# Interface mutations in a nanobody designed against a Serratia IrmA family protein

A tryptophan is the only aromatic residue in the site considered here, on an IrmA family protein from an unclassified Serratia. The site combines strands bearing valine, alanine, methionine, isoleucine and glutamine with loops that present polar and acidic side chains.

Target sequence: MKTALLVGLSALSLPSWAVIELWHSDTVWANQGMCAATFTLDGGGSDGSGRGIGRLEIAIDVLDKSGKRLDSDTLEVEPFSDSEATRYQTAQLIGEDYCKDNLIINVTRVTEAVNGKMRVLPLSALGSRDFKPFTVNIAGKE

Starting nanobody (VHH) sequence: QVQLQESGGGLVQAGGSLRLSCAASGSIIAGNFAGWYRQAPGKQREFVAISLFRASKYAGSVKGRFTISRDNAKNTVYLQMNSLEPEDTAVYYCNVEKDDDDYWGQGTQVTVSA

In silico complex, binder last:
């Protein structure tokens, strides 16, 4: 008698909670040909767990509109507490390249620090919103 | 009316460290670009470091050795200079950009001997 085969592993769905949205929200010009690109992050506010999101280090490649890599950089984002008051964070990148229009900010790695302990987050923990002029791309997502 | 005053320059041997301070007479540091520039004799003034909020950018020649920081409560910006080389010898200027205004200090001399 053949044993019935259980077919049942569902593909793991990505959690719908705690996707951290990231977008370019402003560019500010400095003298000497430097610009600061400001990015806004939405950590989702309170989920009632008492656990926030630790300090983030978001590695990026800076690409021009043709996809040519101009530079690499890292966004450093202050922690989110489990609170609506810290739902949003901003972070900046400074450089000459950020004065250009239509850059592609390609996220390649996200690291979280909590009490000195570091872990690499799956890139699926980030989502993007596109506000002009910069596009934010999460590597492996389209 | 706001003035910037640099301090902390001096003579140091190669490999040494100095910390420059730039004190503002008013609340112009918070939320504004603050930076350091330097000029060696016979050369053009060159960019060293710039900061906005927690972000910073460095000239390639100083990256990894110099650190810009700020203390908004004290209206002060700092430049920590480590692993100093004779090529770092220059007058160092503090700069703050508030709105359309550009503020400069009078400079502090840094001399690095071999």
């Amino acid at each position: 008698m053949k044993t019935a085969l259980l077919v049942g592993l569902s593909a793991l769905s990505l959690p719908s909670w705690a996707v951290i949205e990231l977008w370019h929200s402003d560019t500010v010009w400095a003298n000497q040909g430097m610009c600061a690109a400001t990015f806004t992050l939405d950590g989702g506010g309170s989920d009632g767990s008492g656990r926030g999101i630790g300090r983030l280090e978001i590695a990026i490649d800076v690409l021009d509109k043709s996809g040519k890599r101009l530079d690499s950089d890292t966004l450093e984002v202050e922690p989110f507490s489990d609170s609506e008051a810290t739902r949003y964070q901003t972070a900046q990148l400074i450089g000459e390249d950020y004065c250009k229009d239509n850059l592609i900010i390609n996220v390649t790695r996200v690291t979280e620090a909590v009490n000195g302990k570091m872990r690499v987050l799956p890139l699926s923990a980030l989502g993007s919103r596109d506000f002009k002029p910069f596009t934010v791309n999460i590597a492996g997502k389209e | 009316q706001v003035q910037l005053q640099e301090s902390g320059g001096g003579l140091v041997q190669a490999g040494g460290s100095l910390r420059l301070s730039c004190a503002a007479s008013g609340s112009i540091i918070a939320g504004n670009f603050a930076g350091w520039y330097r000029q060696a004799p016979g050369k053009q003034r060159e960019f060293v470091a710039i900061s906005l909020f927690r972000a910073s950018k460095y000239a390639g020649s100083v990256k990894g050795r110099f650190t810009i920081s700020r203390d908004n409560a004290k209206n002060t910006v700092y430049l920590q200079m480590n692993s100093l080389e004779p090529e770092d010898t220059a007058v160092y200027y503090c700069n703050v950009e508030k709105d359309d205004d550009d503020y400069w200090g009078q400079g502090t001399q840094v001399t690095v001997s071999a």

All structures are computed, and each binding outcome is a prediction drawn from the modelled interface rather than a measurement. Residues are numbered sequentially along each chain, without an antibody numbering scheme. All mutations are in the binder, and each variant is made from, and compared with, the running best.

In the starting design, Phe33 of CDR1 rests against target Val28, Trp29, Ala30 and Ala36. CDR2 covers target Gln92 and Ile94 and forms salt bridges with Asp71 and Glu78, while CDR3 hydrogen-bonds to target Asn31. Framework residues Tyr37 and Phe47 meet target Gln32 and Met34, respectively.

## Variant 1

With p.Lys57Leu, p.Glu97Tyr and p.Asp102Leu, predicted binding is greatly reduced. In the starting design, binder Lys57 pairs with target Asp71, while Glu97 and Asp102 in CDR3 hydrogen-bond to target Asn31. The mutations remove these charges, and leucine side chains cannot form hydrogen bonds. Lost polar contacts are a plausible cause, but the variant cannot be placed reliably on the target, so its own contacts are unknown.

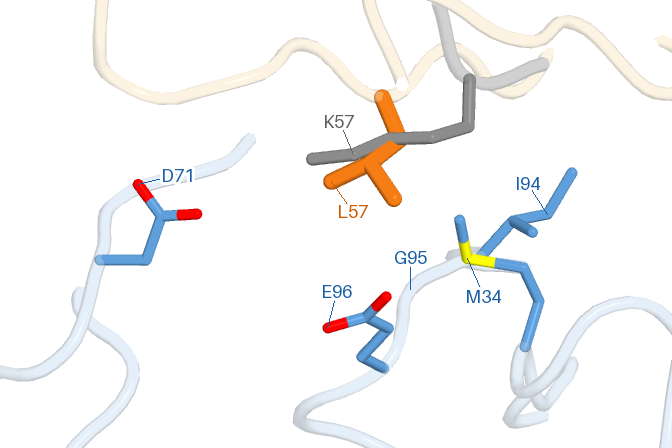
Binder p.Lys57Leu (old side chain gray, new orange) is shown with target Met34, Asp71 and Ile94 (blue). Dashes in these pictures mark polar contacts in a single prediction; the text goes by what most predictions agree on, which may be fewer bonds.

## Variant 2

Combining p.Phe53Ile, p.Ser56Asn and p.Glu97Ala gives a much poorer predicted binder. Beforehand, binder Phe53 lies against target Gln92, and binder Ser56 only grazes Ile94. Alanine cannot reproduce the hydrogen bond from binder Glu97 to the target Asn31 backbone, which may matter, although no dependable complex emerges to show it.

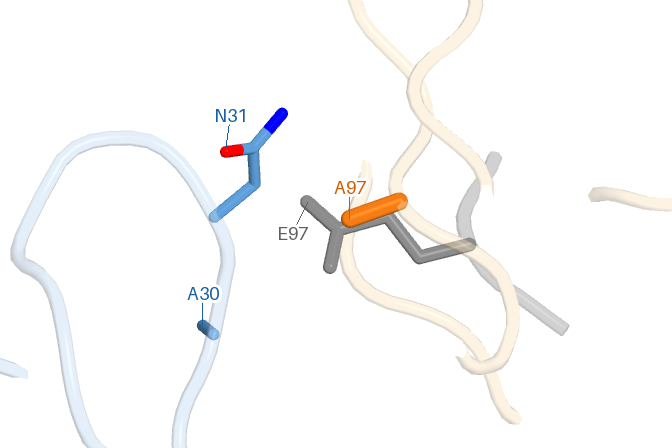
Binder p.Glu97Ala is shown beside target Ala30 and Asn31.

## Variant 3

After p.Phe53Leu, p.Ala55Val and p.Asp102Ser, the modelled interaction gets far weaker. Binder Ala55 already touches target Gln92 and Ile94, so a branched valine might crowd that strand. The binder also gives up its aromatic ring at target Gln92 and a carboxylate at Asn31. Its new placement is too uncertain to separate these effects.

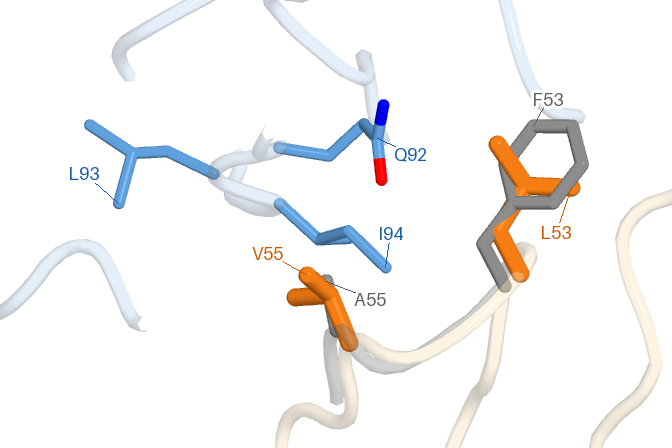
Binder p.Ala55Val and p.Phe53Leu appear with target Gln92, Leu93 and Ile94.

## Variant 4

The mutations p.Phe33Tyr, p.Arg54Met and p.Asp102Phe sharply reduce predicted binding. Tyrosine adds a hydroxyl to a ring facing the nonpolar patch around target Val28 and Ala36. Methionine cannot keep the salt bridge to target Glu78, nor phenylalanine the hydrogen bond to Asn31. With no trustworthy model of the new complex, each remains only a possible cause.

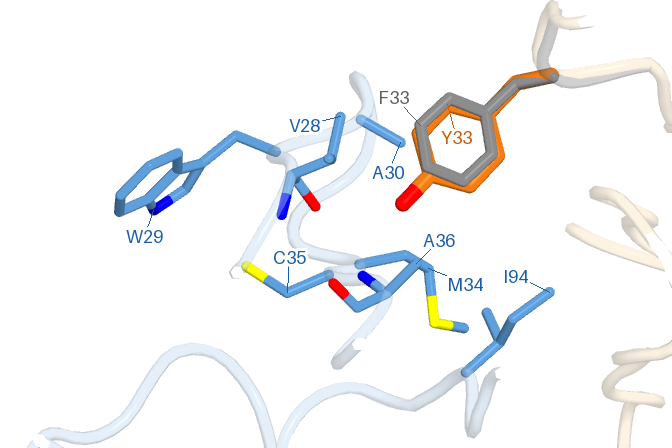
Binder p.Phe33Tyr is overlaid on the earlier design's pose, near target Val28, Trp29, Ala30 and Ala36.

## Variant 5

A design carrying p.Phe33Leu, p.Ala55Lys and p.Glu97His is a far poorer predicted binder, and its position on the target is unresolved. Leucine probably covers less of target Val28, Trp29, Ala30 and Ala36 than Phe33 does. Lysine puts a long, charged chain where a methyl group meets target Gln92 and Ile94, and histidine replaces the carboxylate that accepts a hydrogen bond from target Asn31.

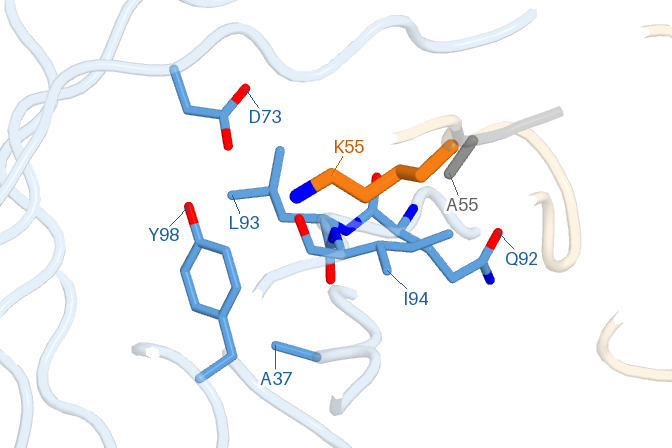
Binder p.Ala55Lys is overlaid on the earlier design's pose, near target Asp73, Gln92 and Ile94.

## Variant 6

Introducing p.Ala55Glu, p.Glu97Tyr and p.Asp102His makes the modelled interaction much weaker. The acidic CDR3 residues that engage target Asn31 become bulky rings, and a charge arrives beside the hydrophobic target Ile94. Either change could be costly, but the new contacts cannot be established.

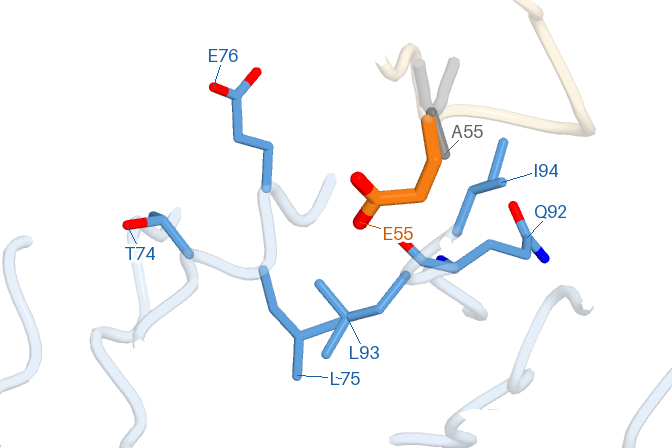
Binder p.Ala55Glu is overlaid on the earlier design's pose, near target Glu76, Gln92 and Ile94.

## Variant 7

With p.Phe53Val, p.Ala55Ser and p.Lys57His, all in CDR2, predicted binding falls steeply. The original side chains cover target Gln92 and Ile94, with lysine also reaching Asp71. Valine is smaller, serine more polar, and histidine shorter and mostly uncharged, so the fit to this strand may loosen. No clear binding orientation is found, and the starting design remains the running best.

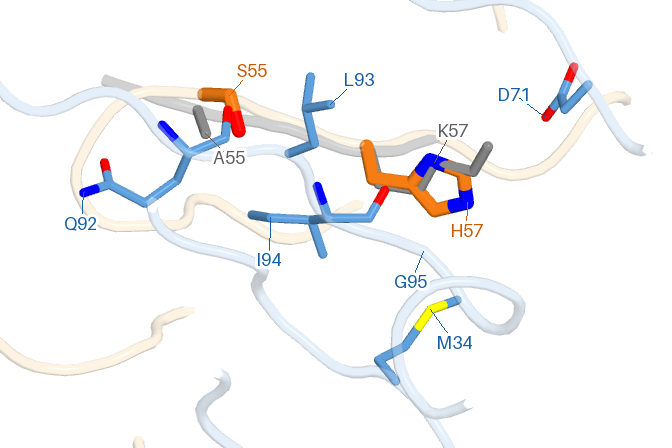
Binder p.Lys57His and p.Ala55Ser are overlaid on the earlier design's pose, near target Asp71, Gln92 and Ile94.

## Variant 8

With p.Leu52Phe, p.Arg54Gly and p.Glu97Asp, predicted binding is improved. Binder Leu52 only brushes target Ala36, Gln92 and Ile94, whereas Phe52 sits firmly against them and reaches Val28, apparently filling spare room over the strands. In CDR3, the shorter Asp97 keeps the hydrogen bond to the target Asn31 backbone and also bonds to its side chain.

Elsewhere, binder Ile50 gains contact with target Ile94, and binder Asp102 settles against Asn31 and hydrogen-bonds to Gln32. These gains seem to outweigh the salt bridge to target Glu78 that Gly54 forfeits. All three mutations are carried forward.

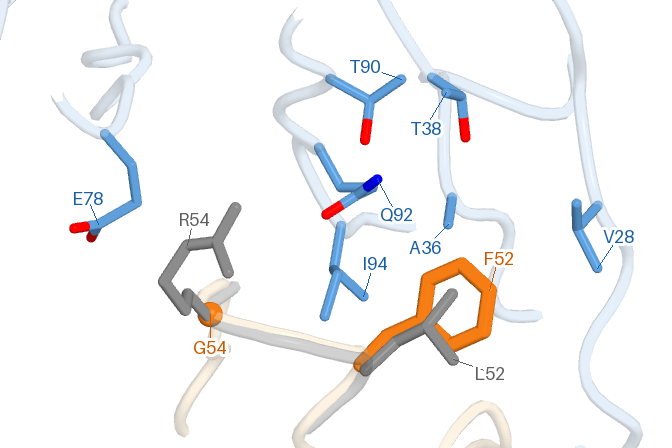
Binder p.Leu52Phe and p.Arg54Gly appear with target Val28, Ala36, Glu78, Gln92 and Ile94.

## Variant 9

Adding p.Ile50His, p.Asp97Lys and p.Asp102Pro yields a much poorer predicted binder with no reliable placement. In the running best, Asp97 and Asp102 hydrogen-bond to the target loop at Asn31 and Gln32. Lysine reverses one charge, while proline removes the other and constrains the backbone, probably disrupting this network. Histidine also brings polarity to the binder's Ile50 contact with target Ile94.

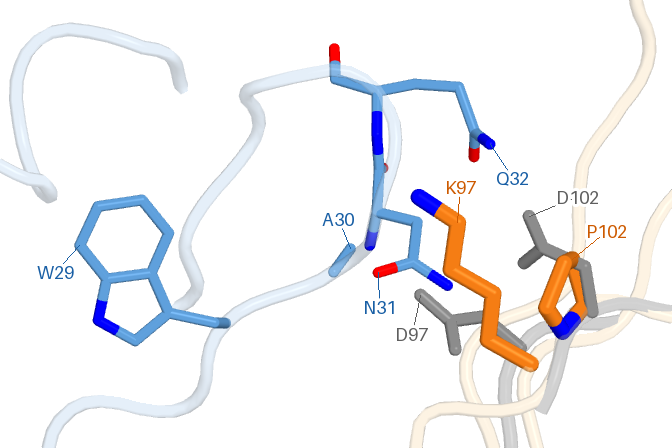
Binder p.Asp97Lys and p.Asp102Pro are overlaid on the earlier design's pose, near target Asn31 and Gln32.

## Variant 10

The CDR2 mutations p.Ile50Met, p.Phe53Ile and p.Ala55Glu greatly weaken the modelled interaction. The replaced residues together form a nonpolar cover over target Gln92 and Ile94. As in variant 6, glutamate may be too large or too charged for position 55, though the new geometry is undetermined and the other mutations could contribute.

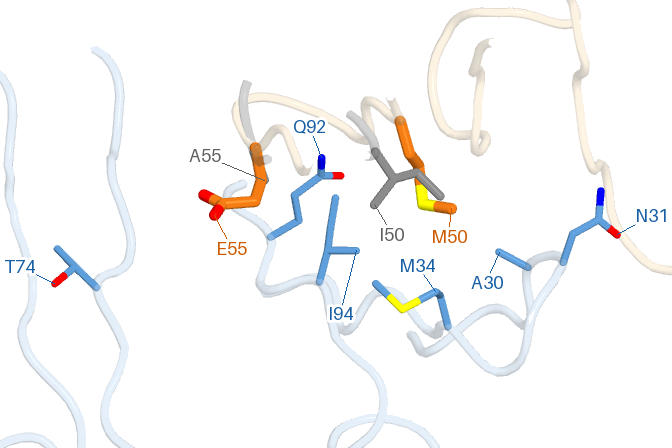
Binder p.Ala55Glu and p.Ile50Met are drawn with target Met34, Gln92 and Ile94.

## Variant 11

When p.Phe33Leu, p.Phe52Ser and p.Ala55Val are combined, predicted binding is severely reduced. Binder Phe33 and Phe52 share target Val28 and Ala36, so removing both rings likely leaves this hydrophobic patch poorly covered. Valine again adds bulk beside target Gln92 and Ile94. The resulting complex is too uncertain to inspect.

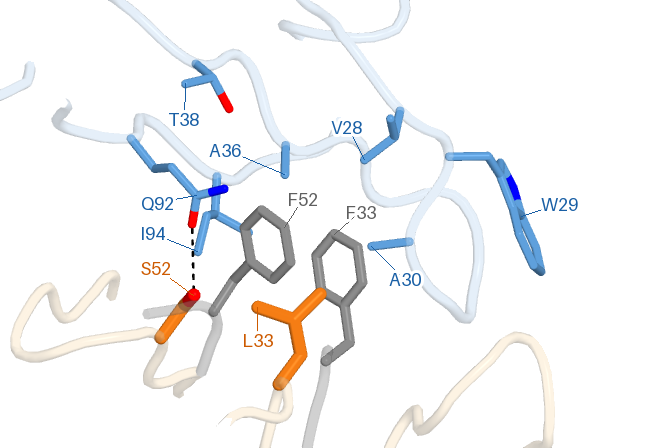
Binder p.Phe33Leu and p.Phe52Ser are shown with target Val28, Trp29, Ala36 and Ile94.

## Variant 12

Combining p.Ala34Val, p.Ser56Arg and p.Lys57His gives a better predicted binder. Binder Lys57, by now without its salt bridge, rests only on target Ile94. His57 keeps that contact, extends to target Met34 and Gly95, and hydrogen-bonds to the Ile94 backbone, suggesting that a compact polar ring suits this spot. The same mutation occurs in variant 7, so it does not guarantee a gain.

Binder Arg56 merely skims target Glu76 and Ile94, binder Val34 makes no consistent contact, and binder Ile50 slips off Ile94. The three mutations enter the running best together.

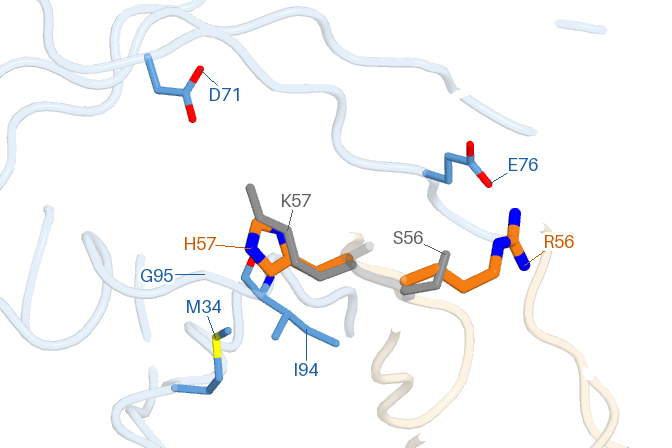
Binder p.Lys57His and p.Ser56Arg appear with target Met34, Glu76, Ile94 and Gly95.

## Variant 13

After p.Phe33Tyr, p.Phe53Leu and p.Asp97Ser, the modelled interaction becomes far weaker. Serine is short and neutral, and is unlikely to engage both the backbone and side chain of target Asn31 as Asp97 does. The other mutations add a hydroxyl near target Val28 and remove the ring at Gln92. No well-defined complex is available to test these explanations.

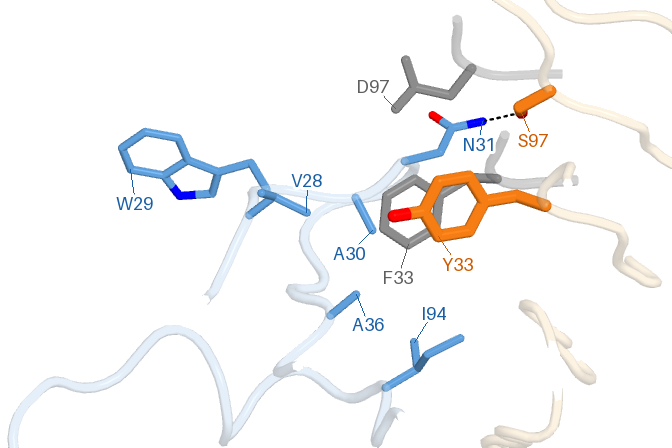
Binder p.Phe33Tyr and p.Asp97Ser are drawn with target Val28, Ala30, Asn31 and Ala36.

## Variant 14

After p.Ile29Gly, p.Gly31Asp and p.Gly54Arg, the modelled interaction gets stronger. Binder Gly54 makes only glancing contact with target Gln92, whereas the restored arginine reaches Glu78 and re-forms the starting salt bridge. Binder Ile50 regains target Ile94, while binder Asp102 loses its hydrogen bond to Asn31.

The salt bridge is the most visible explanation, but it is not tested alone. Binder positions 29 and 31 in CDR1 make no persistent target contact before or after, so contacts cannot explain any part they play. This variant becomes the running best.

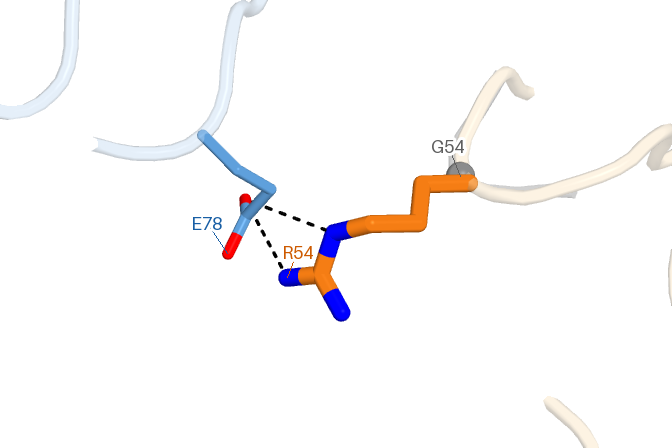
Binder p.Gly54Arg is shown beside target Glu78.

## Variant 15

The mutations p.Phe33Tyr, p.Phe52Trp and p.Arg54Ser reduce predicted binding. Both enlarged rings lose target Val28, with Tyr33 now touching target Ile94 and Trp52 reaching Ala37. Binder Ser54 meets target Glu76, and the Glu78 salt bridge disappears.

Binder His57 and Asp97 also lose their hydrogen bonds to the target backbone, which suggests that the larger rings shift the interface. New contacts from binder Ala55, His57 and Lys63 to target Leu93, Glu96 and Asp71, respectively, apparently do not compensate.

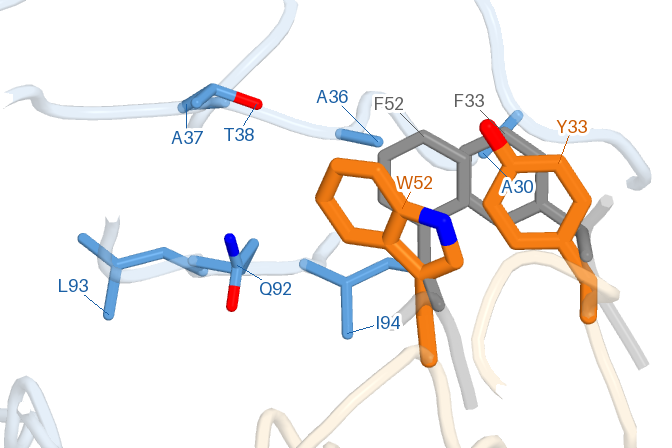
Binder p.Phe52Trp and p.Phe33Tyr appear with target Ala30, Ala36, Ala37 and Ile94.

## Variant 16

A design carrying p.Ile50Leu, p.Asp101Leu and p.Asp102Met is a much poorer predicted binder. Binder Leu50 retains target Met34 and Ile94, so the visible losses lie in CDR3. There, Met102 touches target Asn31 and Gln32 but drops the hydrogen bond to Gln32, and Leu101 loses a faint contact with Asn31. Even the unmutated binder Asp97 loses its close fit to Asn31 and its bond to that backbone. Hydrophobic side chains appear ill suited to this polar loop.

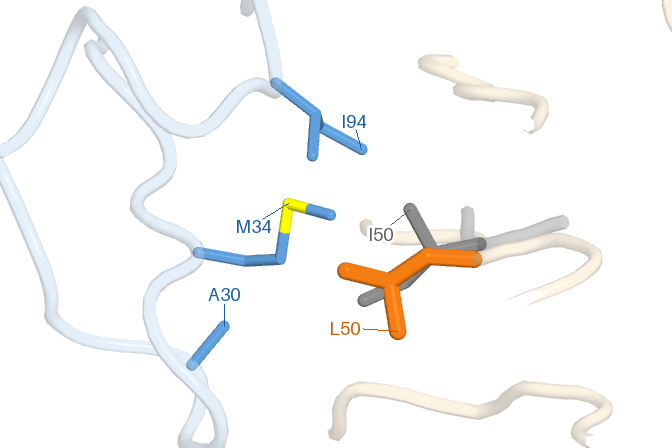
Binder p.Ile50Leu is drawn with target Ala30, Met34 and Ile94.

## Variant 17

With p.Phe52His, p.Phe53Leu and p.His57Leu, predicted binding is greatly reduced. The binder's smaller, more polar His52 keeps target Ala36, Gln92 and Ile94 but misses Val28. Binder Leu57 still touches target Met34 and Ile94, yet loses Gly95 and the backbone hydrogen bond. Binder Leu53 preserves contact with target Gln92, so the contacts point to positions 52 and 57 without excluding a role for the lost ring at 53.

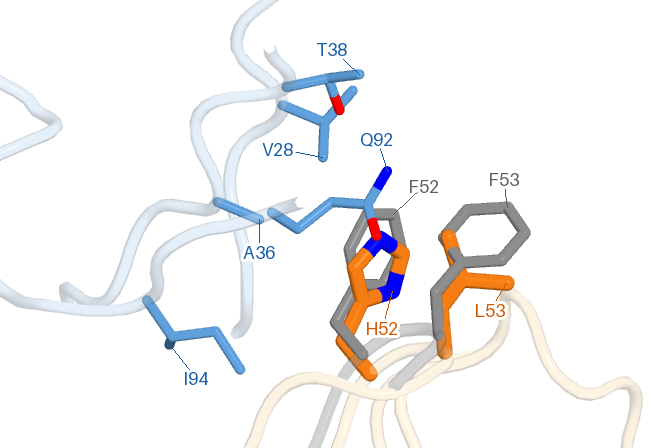
Binder p.Phe52His and p.Phe53Leu are shown with target Val28, Ala36, Gln92 and Ile94.

## Variant 18

Introducing p.Phe52His, p.Ala55Phe and p.Asp97Tyr leaves the modelled interaction far weaker and the binder's orientation in doubt. Histidine again replaces the ring that reaches target Val28. Phenylalanine may not fit where alanine meets target Gln92 and Ile94, and tyrosine is unlikely to reproduce aspartate's hydrogen bonds to target Asn31.

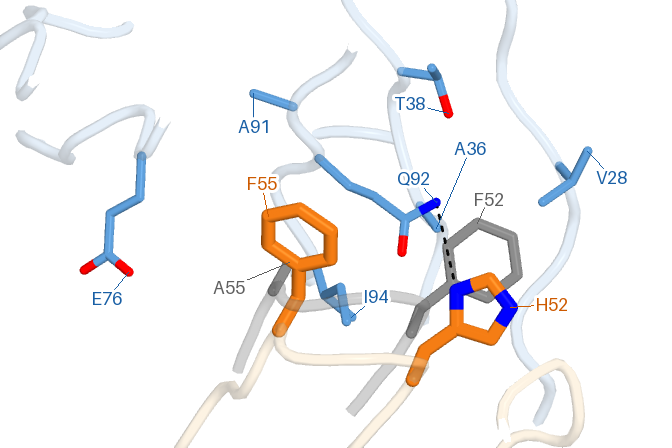
Binder p.Phe52His and p.Ala55Phe appear with target Val28, Ala36, Gln92 and Ile94.

## The final design and what the target favors

Variant 14 is the best overall, with a confidently modelled interface and predicted binding greatly improved over the start. It carries p.Ile29Gly, p.Gly31Asp, p.Ala34Val, p.Leu52Phe, p.Ser56Arg, p.Lys57His and p.Glu97Asp, with position 54 back to arginine.

Final sequence: QVQLQESGGGLVQAGGSLRLSCAASGSIGADNFVGWYRQAPGKQREFVAISFFRARHYAGSVKGRFTISRDNAKNTVYLQMNSLEPEDTAVYYCNVDKDDDDYWGQGTQVTVSA

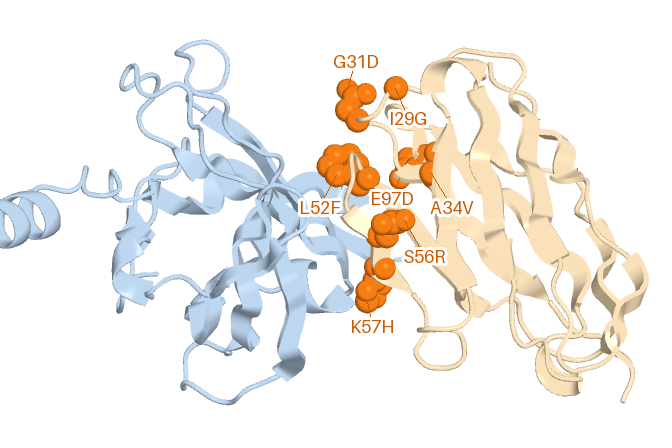
The whole final complex shows the target in pale blue, the binder in pale orange and side chains that differ from the start as orange spheres.

Because mutations always come in groups, preferences at single positions are inferences. Over the target strands, the predictions favor binder Phe33 and Phe52 on Val28 and Ala36, Phe53 on Gln92, a small Ala55 against Gln92 and Ile94, and a hydrophobic Ile50 on Met34 and Ile94. Framework Phe47 adds cover for target Met34, as Tyr37 and Trp104 do for Gln32.

Around this core, they favor well-matched polar groups: binder His57 for the target Ile94 backbone, and the short, acidic Asp97 and Asp102 for the target Asn31–Gln32 loop. Binder Arg54 suits target Glu78, although variant 8 improves without it.

The predictions disfavor combinations that enlarge position 55, exchange the interface phenylalanines for smaller, larger or more polar residues, put leucine at position 57, or remove the carboxylates at positions 97 and 102.